User: The target is a SleB domain-containing cell wall hydrolase from Alphaproteobacteria: MGRASDLFDGTPTLAEMAEIANEVSQLVGDDESEESRVAFAWMLLNRRAAREQFDGGKRPANFADADFLLSLAALCRAWAGAVPDPTRGATQFHPHTELPGWARQSSPRALIGGNFFYAP
The starting design is an 82-residue minibinder: MSEEVKEFRRRVLEDEDFMPELLKELKEEYGFSKRDLEVVKAFMEAVKDFKENGVADEEFIDELLEFQFNVILAKIEKKKKK

In silico complex, binder last:
């Protein structure tokens, strides 16, 4: 099953989705691709399903901001099963220009939008 | 849910010509940017995905539709003042 809804008991509220989407938009940063939005949306949902802490948004959500709104739409599409998890269960990432110590003994599950994604 | 949101819901879910007609109107009559139009399109597709895949109840779908409607309406109001 490639649907985020399979990981949880019921659909989050729209407000809960917006909180996750706010972090998606901040992680995507200047990479405005839909593919990156979907990848980070899935990674954050995987973290939540595994009960791992995520960094939380450092700025309040701006509901007039297109980057936030596109991230919310991407999260909703991931939840709805329109796009299966392109990261194959990832919960961690790093930009391809770095190699953090925690990644040295692991094989990435995906390279999306210039970021390597890793499962636990 | 207001009667306007109910009609929006019906058209999004049942009228395959609605999305291109709406996007054209928002661009031509209200001057929506490429990014604004991308937002509208992405939300309409997300709503259809929820409905087609049966992964959320009708209450969530209605919330998402009402949110989308209000985002569009707020942008229209801002564009009308300029």
């Amino acid at each position: 099953m490639g649907r985020a809804s399979d990981l949880f008991d019921g659909t989050p509220t729209l407000a809960e989705m917006a909180e996750i989407a706010n972090e998606v938009s901040q992680l995507v940063g200047d990479d405005e691709s839909e593919e990156s939005r979907v990848a980070f949306a899935w990674m954050l949902l995987n973290r939540r399903a595994a009960r791992e802490q995520f960094d939380g948004g450092k700025r309040p959500a701006n509901f007039a901001d297109a980057d936030f709104l596109l991230s919310l739409a991407a999260l909703c599409r991931a939840w709805a099963g329109a796009v299966p998890d392109p990261t194959r269960g990832a919960t961690q990432f790093h930009p391809h220009t770095e190699l953090p110590g925690w990644a040295r003994q692991s094989s990435p599950r995906a390279l999306i939008g210039g970021n390597f994604f890793y499962a636990p | 849910m207001s009667e306007e949101v109910k009609e929006f819901r019906r058209r999004v879910l049942e009228d395959e010509d609605f999305m291109p007609e709406l996007l054209k109107e928002l661009k031509e009559e209200y001057g929506f940017s490429k990014r604004d139009l991308e937002v509208v399109k992405a939300f309409m597709e997300a709503v259809k995905d929820f409905k087609e895949n049966g992964v959320a109840d009708e209450e969530f779908i209605d919330e998402l539709l009402e949110f989308q409607f209000n985002v569009i309406l707020a942008k229209i109001e801002k564009k009308k003042k300029k």
How does it sit?

Model: Nothing here has been made or measured; structures and outcomes alike are computed. The binder's third and fourth helices and their connecting loop lie against the target. Binder V39, F43 and F50 follow a largely nonpolar helix from target A66 to A80, while binder F60 and F67 meet target L14. Salt bridges join binder R35 to target E32 and D67, and binder D49 to target R77.

User: In the first trial, does F to K at position 67 weaken binding?

Model: No, predicted binding looks unaffected. In the fourth helix, F67 touches target L14, L69 and L72. Lysine keeps L14 and trades the others for target F63, so its hydrocarbon stem may partly replace the ring. The starting design remains the current lead.

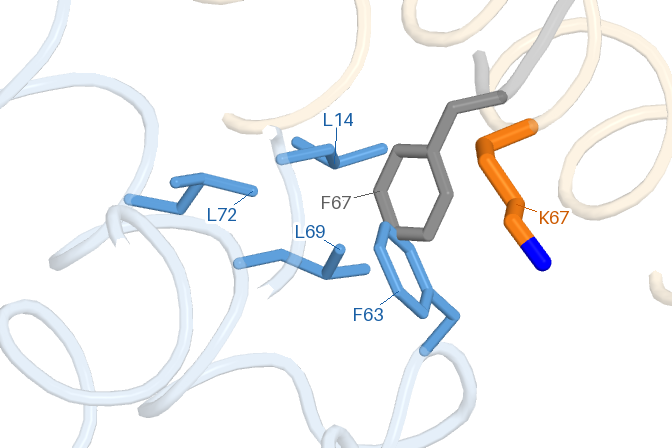
F to K at position 67 beside target L14, F63, L69 and L72, with the old side chain gray, the new one orange and target residues blue. Dashes in these pictures mark polar contacts in a single prediction; a bond that most other predictions lack is treated as absent in the text.

User: I'm tempted to drop I to L at position 61. Would I miss a better binder?

Model: Yes, keep it; it is predicted to bind better and becomes the current lead. Neither residue makes lasting contact with the target, so the contacts don't explain the gain. Leucine generally suits helices better, and might steady the fourth.

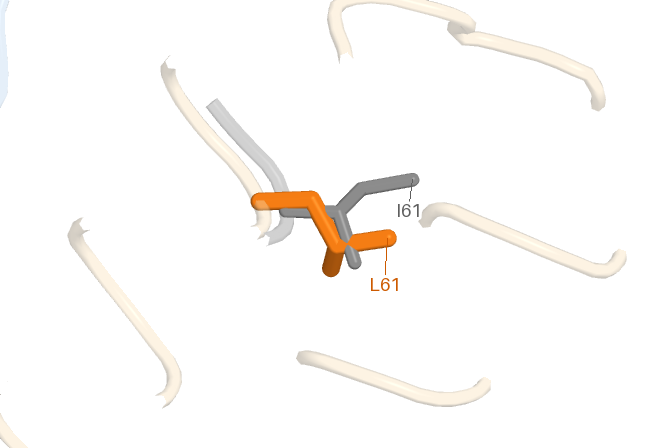
I to L at position 61, with no target residue close enough to draw.

User: Is F to L at position 50 an upgrade or a downgrade?

Model: A predicted upgrade, and it joins L61 in the current lead. From the third helix, both side chains reach target C76, W79 and A80. Binder A46 now meets target A73 and binder A56 meets target W79, though some contacts lapse, including binder F67 with target L72. Leucine may fill this spot while letting its neighbors settle closer.

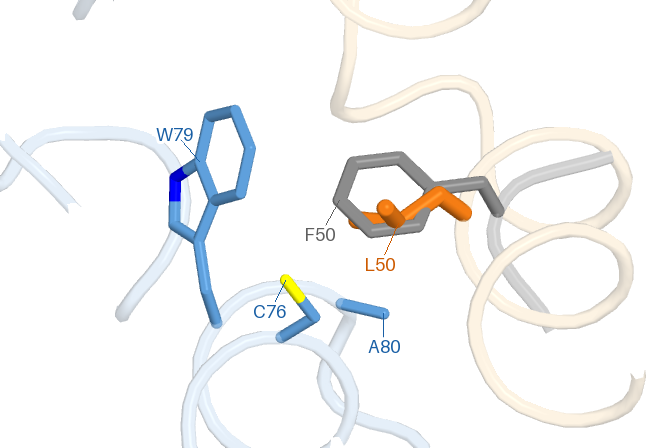
F to L at position 50, with target C76, W79 and A80.

User: Does A to R at position 74 weaken binding?

Model: No, modelled binding holds level, and the current lead stays. Neither alanine nor arginine engages the target consistently from this fourth-helix position, so the added charge apparently finds no partner.

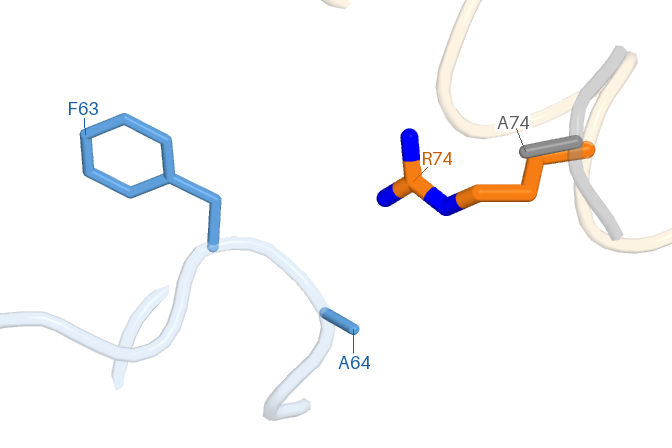
A to R at position 74, with target F63 and A64.

User: Would skipping D to T at position 57 mean missing a better binder?

Model: No, it is expected to bind about the same, so it is set aside. In the loop, D57 touches target T11 and hydrogen-bonds to it. Threonine keeps the touch without the bond, which suggests that bond is dispensable.

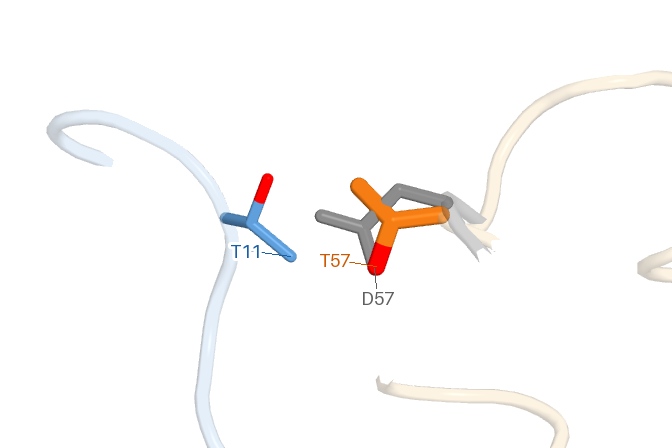
D to T at position 57, with target T11.

User: Is V to T at position 55 a step up or down?

Model: Neither; the prediction is a sideways move, and valine stays. This loop residue rests against target S5, W79 and A80. Threonine, similar in shape but polar, loses S5 and adds a hydrogen bond to the A80 backbone, perhaps an even exchange.

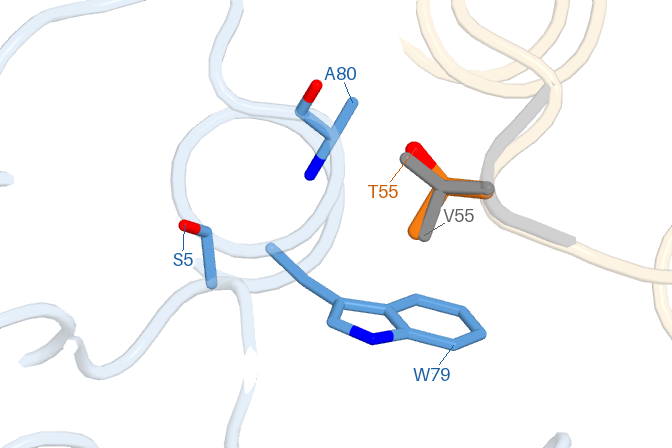
V to T at position 55, with target S5, W79 and A80.

User: Does N to F at position 53 weaken binding?

Model: No, computed binding is much the same, and asparagine stays. At the end of the third helix, N53 hydrogen-bonds to the backbone of target A80. Phenylalanine cannot, but lies against target A80 and A82, which may compensate.

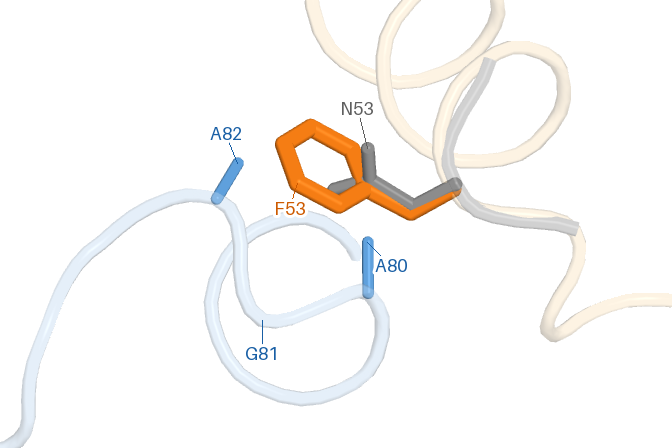
N to F at position 53, with target A80, G81 and A82.

User: One trial combines F to T at position 43, A to D at position 46, N to M at position 53 and A to L at position 56. Would dropping it cost me a better binder?

Model: No, drop it; predicted binding declines sharply. In the current lead, F43 covers target L69, L72 and A73, A46 meets A73, N53 bonds to A80, and A56 touches W79. The variant cannot be placed reliably, so its contacts are unknown. A small polar residue at 43 and a charge at 46 could disrupt the nonpolar face, but no single swap can be blamed.

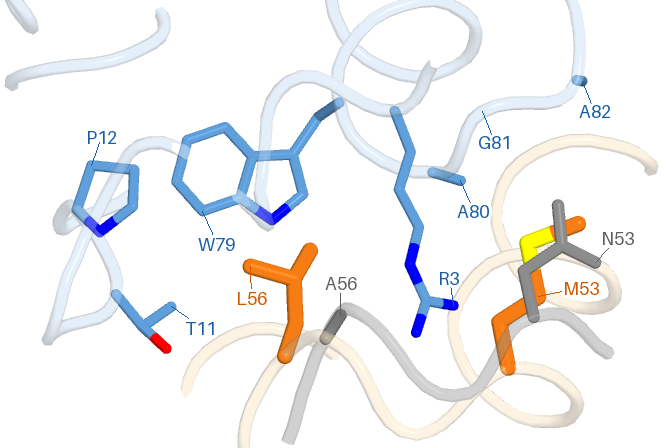
N to M at position 53 and A to L at position 56, with target R3, T11, P12, W79, A80, G81 and A82.

User: Is L to A at position 50 an upgrade or a downgrade?

Model: A predicted downgrade, so leucine stays. Alanine loses target C76 and only grazes W79 and A80, while binder D57 lets go of target T11. Since phenylalanine also trails leucine, this site seems to want a medium-sized nonpolar side chain.

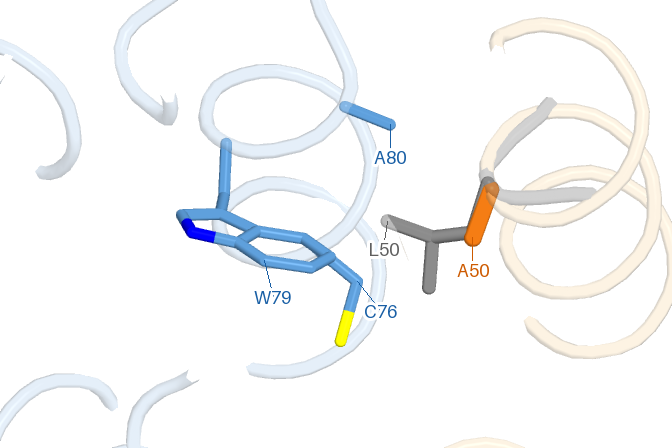
L to A at position 50, with target C76, W79 and A80.

User: Take Y to H at position 30, F to L at position 43, D to T at position 57 and E to D at position 63 together. Do they weaken binding?

Model: No, they are predicted to strengthen it, and all enter the current lead. Position 30, in the second helix, has no lasting target contact either way. L43 keeps target L69 and A73 but releases L72, which binder F67 regains. T57 again touches target T11 without a hydrogen bond. Binder D63, shorter than glutamate, loses a bond to the target L14 backbone but still touches that residue. The nonpolar side chains may fit together better, but no swap can take the credit, and T57 alone was neutral.

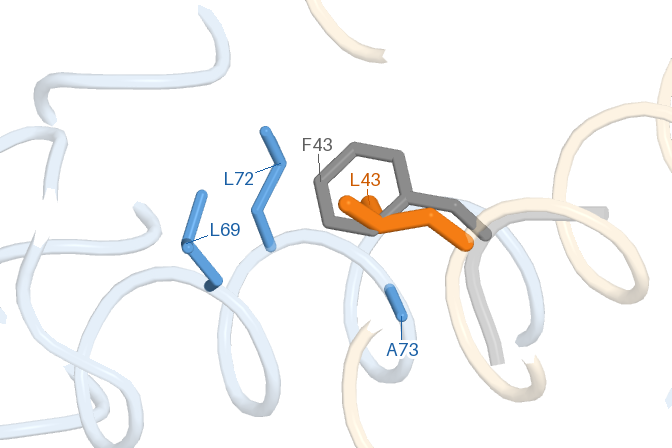
F to L at position 43, with target L69, L72 and A73.

User: I'm inclined to leave out L to F at position 64. Would I miss a better binder?

Model: No, it is modelled to bind about the same, so leucine stays. From the fourth helix, L64 only brushes target L14, L72 and C76. The larger ring reaches them properly, but binder L43 loses target L69 and A73, so one contact may come at another's expense.

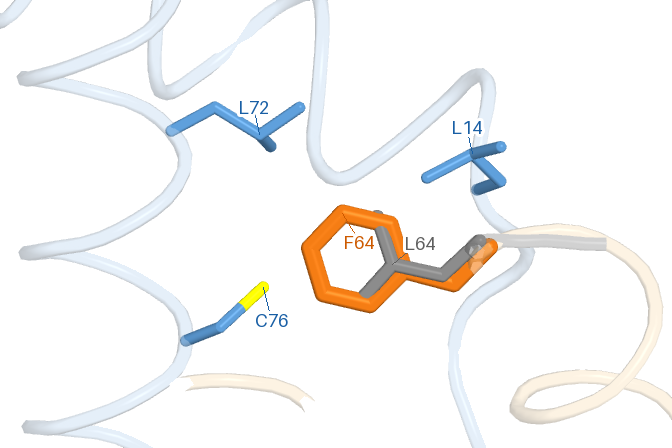
L to F at position 64, with target L14, L72 and C76.

User: Is A to D at position 42 an upgrade or a downgrade?

Model: Neither, by prediction, and the current lead stands. In the third helix, A42 skims target L70 and A73. Aspartate rests on L70 but brings its negative charge near target E34, possibly offsetting the added contact.

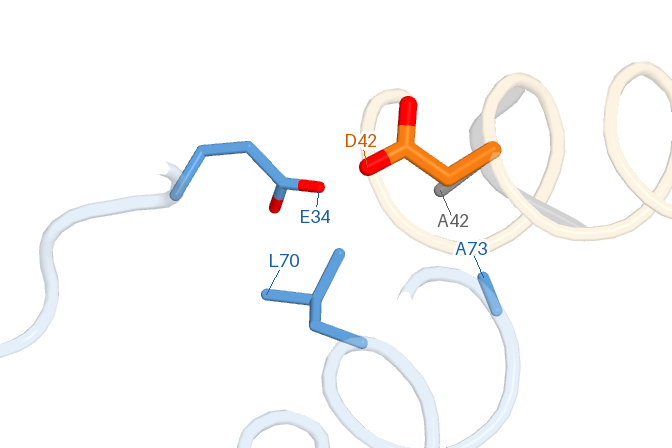
A to D at position 42, with target E34, L70 and A73.

User: Does A to Q at position 42 weaken binding?

Model: No, expected binding is about level, and alanine stays. Glutamine reaches target L70 without the like-charge pairing, but binder E38 loses its own contact with L70. With both replacements neutral, this position seems tolerant.

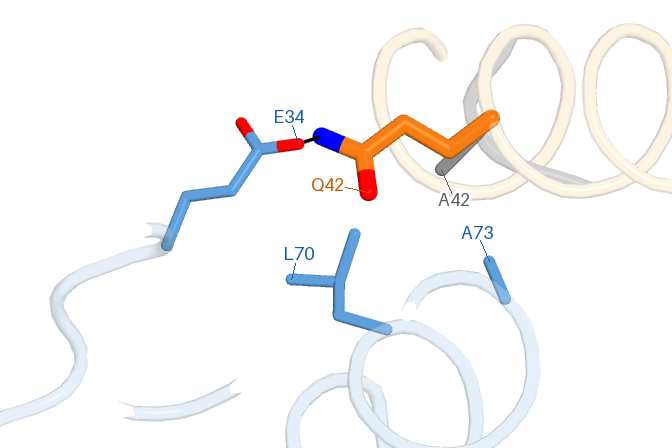
A to Q at position 42, with target E34, L70 and A73.

User: Would I miss a better binder by dropping the combination of R to H at position 35, D to S at position 49, A to M at position 56 and F to K at position 67?

Model: No, predicted binding is about the same, and none is adopted. H35 gives up the salt bridges to target E32 and D67, and S49 the one to target R77. Binder K67 retains only target F63, while M56 adds target P12 to its W79 contact. Gains may mask losses, but the salt bridges look nonessential, perhaps because water competes for exposed charges.

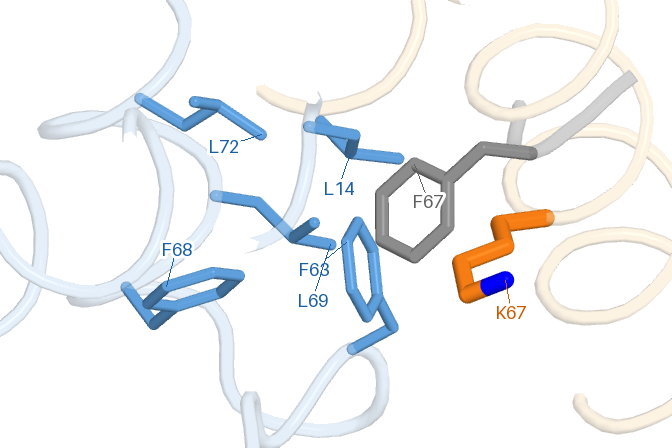
F to K at position 67, with target L14, F63, F68, L69 and L72.

User: Is K to R at position 27 a step up or down?

Model: Neither; computed binding hardly moves, and lysine stays. The swap preserves a positive charge in the second helix, where neither side chain engages the target.

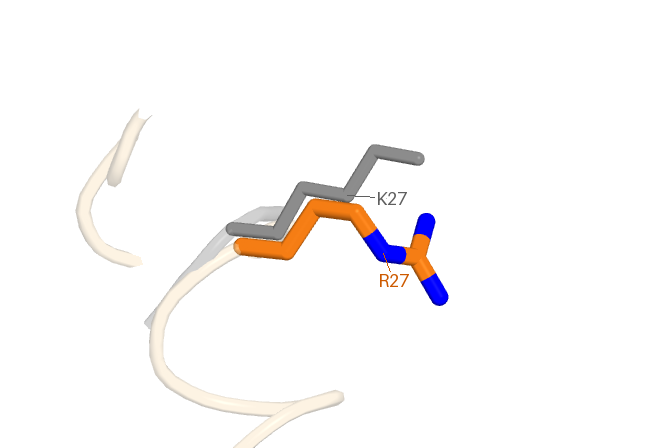
K to R at position 27, with no target residue close enough to draw.

User: Does V to I at position 39 weaken binding?

Model: No, it looks unaffected in the predictions, so valine stays. Both residues nestle against target A66, L69 and L70. Binder L43 loses L69, and isoleucine's extra carbon brings no evident benefit.

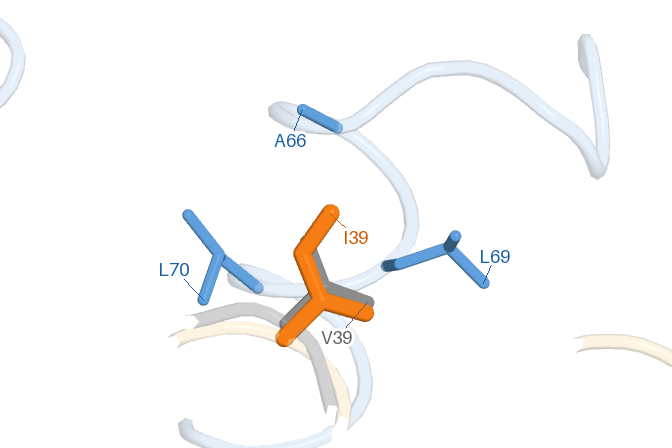
V to I at position 39, with target A66, L69 and L70.

User: I'm tempted to drop V to T at position 39. Would that mean missing a better binder?

Model: No, it is expected to bind about the same and is not carried forward. Threonine keeps target A66, L69 and L70, and binder L43 picks up target L72. Valine, isoleucine and threonine all branch near the backbone, so shape may matter more here than polarity.

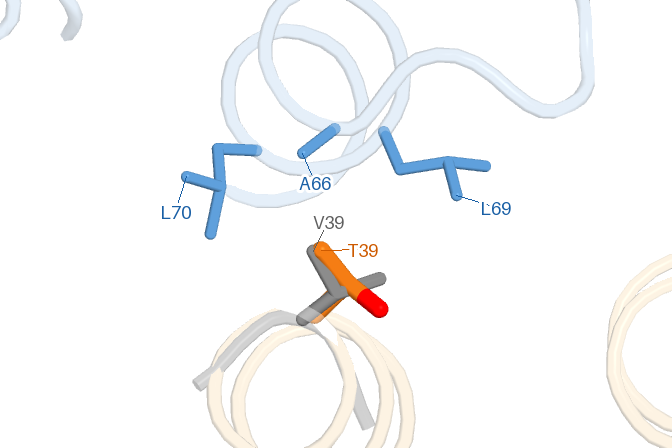
V to T at position 39, with target A66, L69 and L70.

User: Which design is best overall?

Model: The one carrying H30, L43, L50, T57, L61 and D63. It has a confidently modelled interface and is predicted to bind far better than the start: MSEEVKEFRRRVLEDEDFMPELLKELKEEHGFSKRDLEVVKALMEAVKDLKENGVATEEFLDDLLEFQFNVILAKIEKKKKK

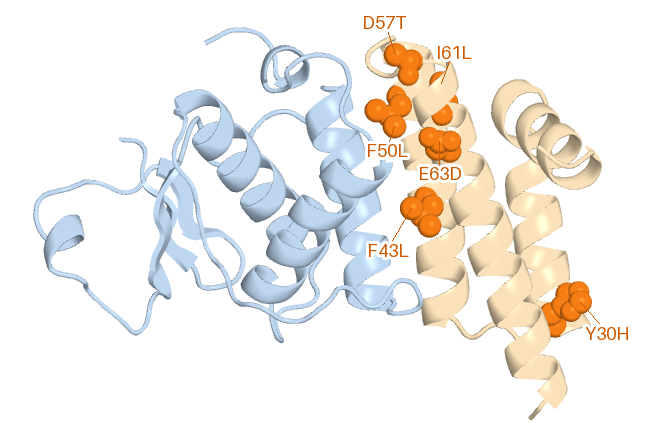
The whole final complex, with the target pale blue, the binder pale orange and side chains that differ from the start as orange spheres.

User: What does this target want from a binder?

Model: The predictions favor a well-fitted nonpolar face along the target helix from A66 to A80. The clearest preference is at binder position 50, where leucine beats both phenylalanine and alanine against target C76, W79 and A80. Binder V39, L43 and A46 continue that face, with other branched residues tolerated at 39. Binder F60, never varied, and F67, which can give way to lysine, cover target L14. Leucine is also favored at binder position 61, without direct contact.

The salt bridges and the hydrogen bonds from binder positions 53 and 57 appear negotiable, and extra bulk at 42 or 64 brings no predicted gain. Avoid shrinking position 50 to alanine, and be wary of making 43 and 46 polar together, though that warning rests on a trial with other swaps in it.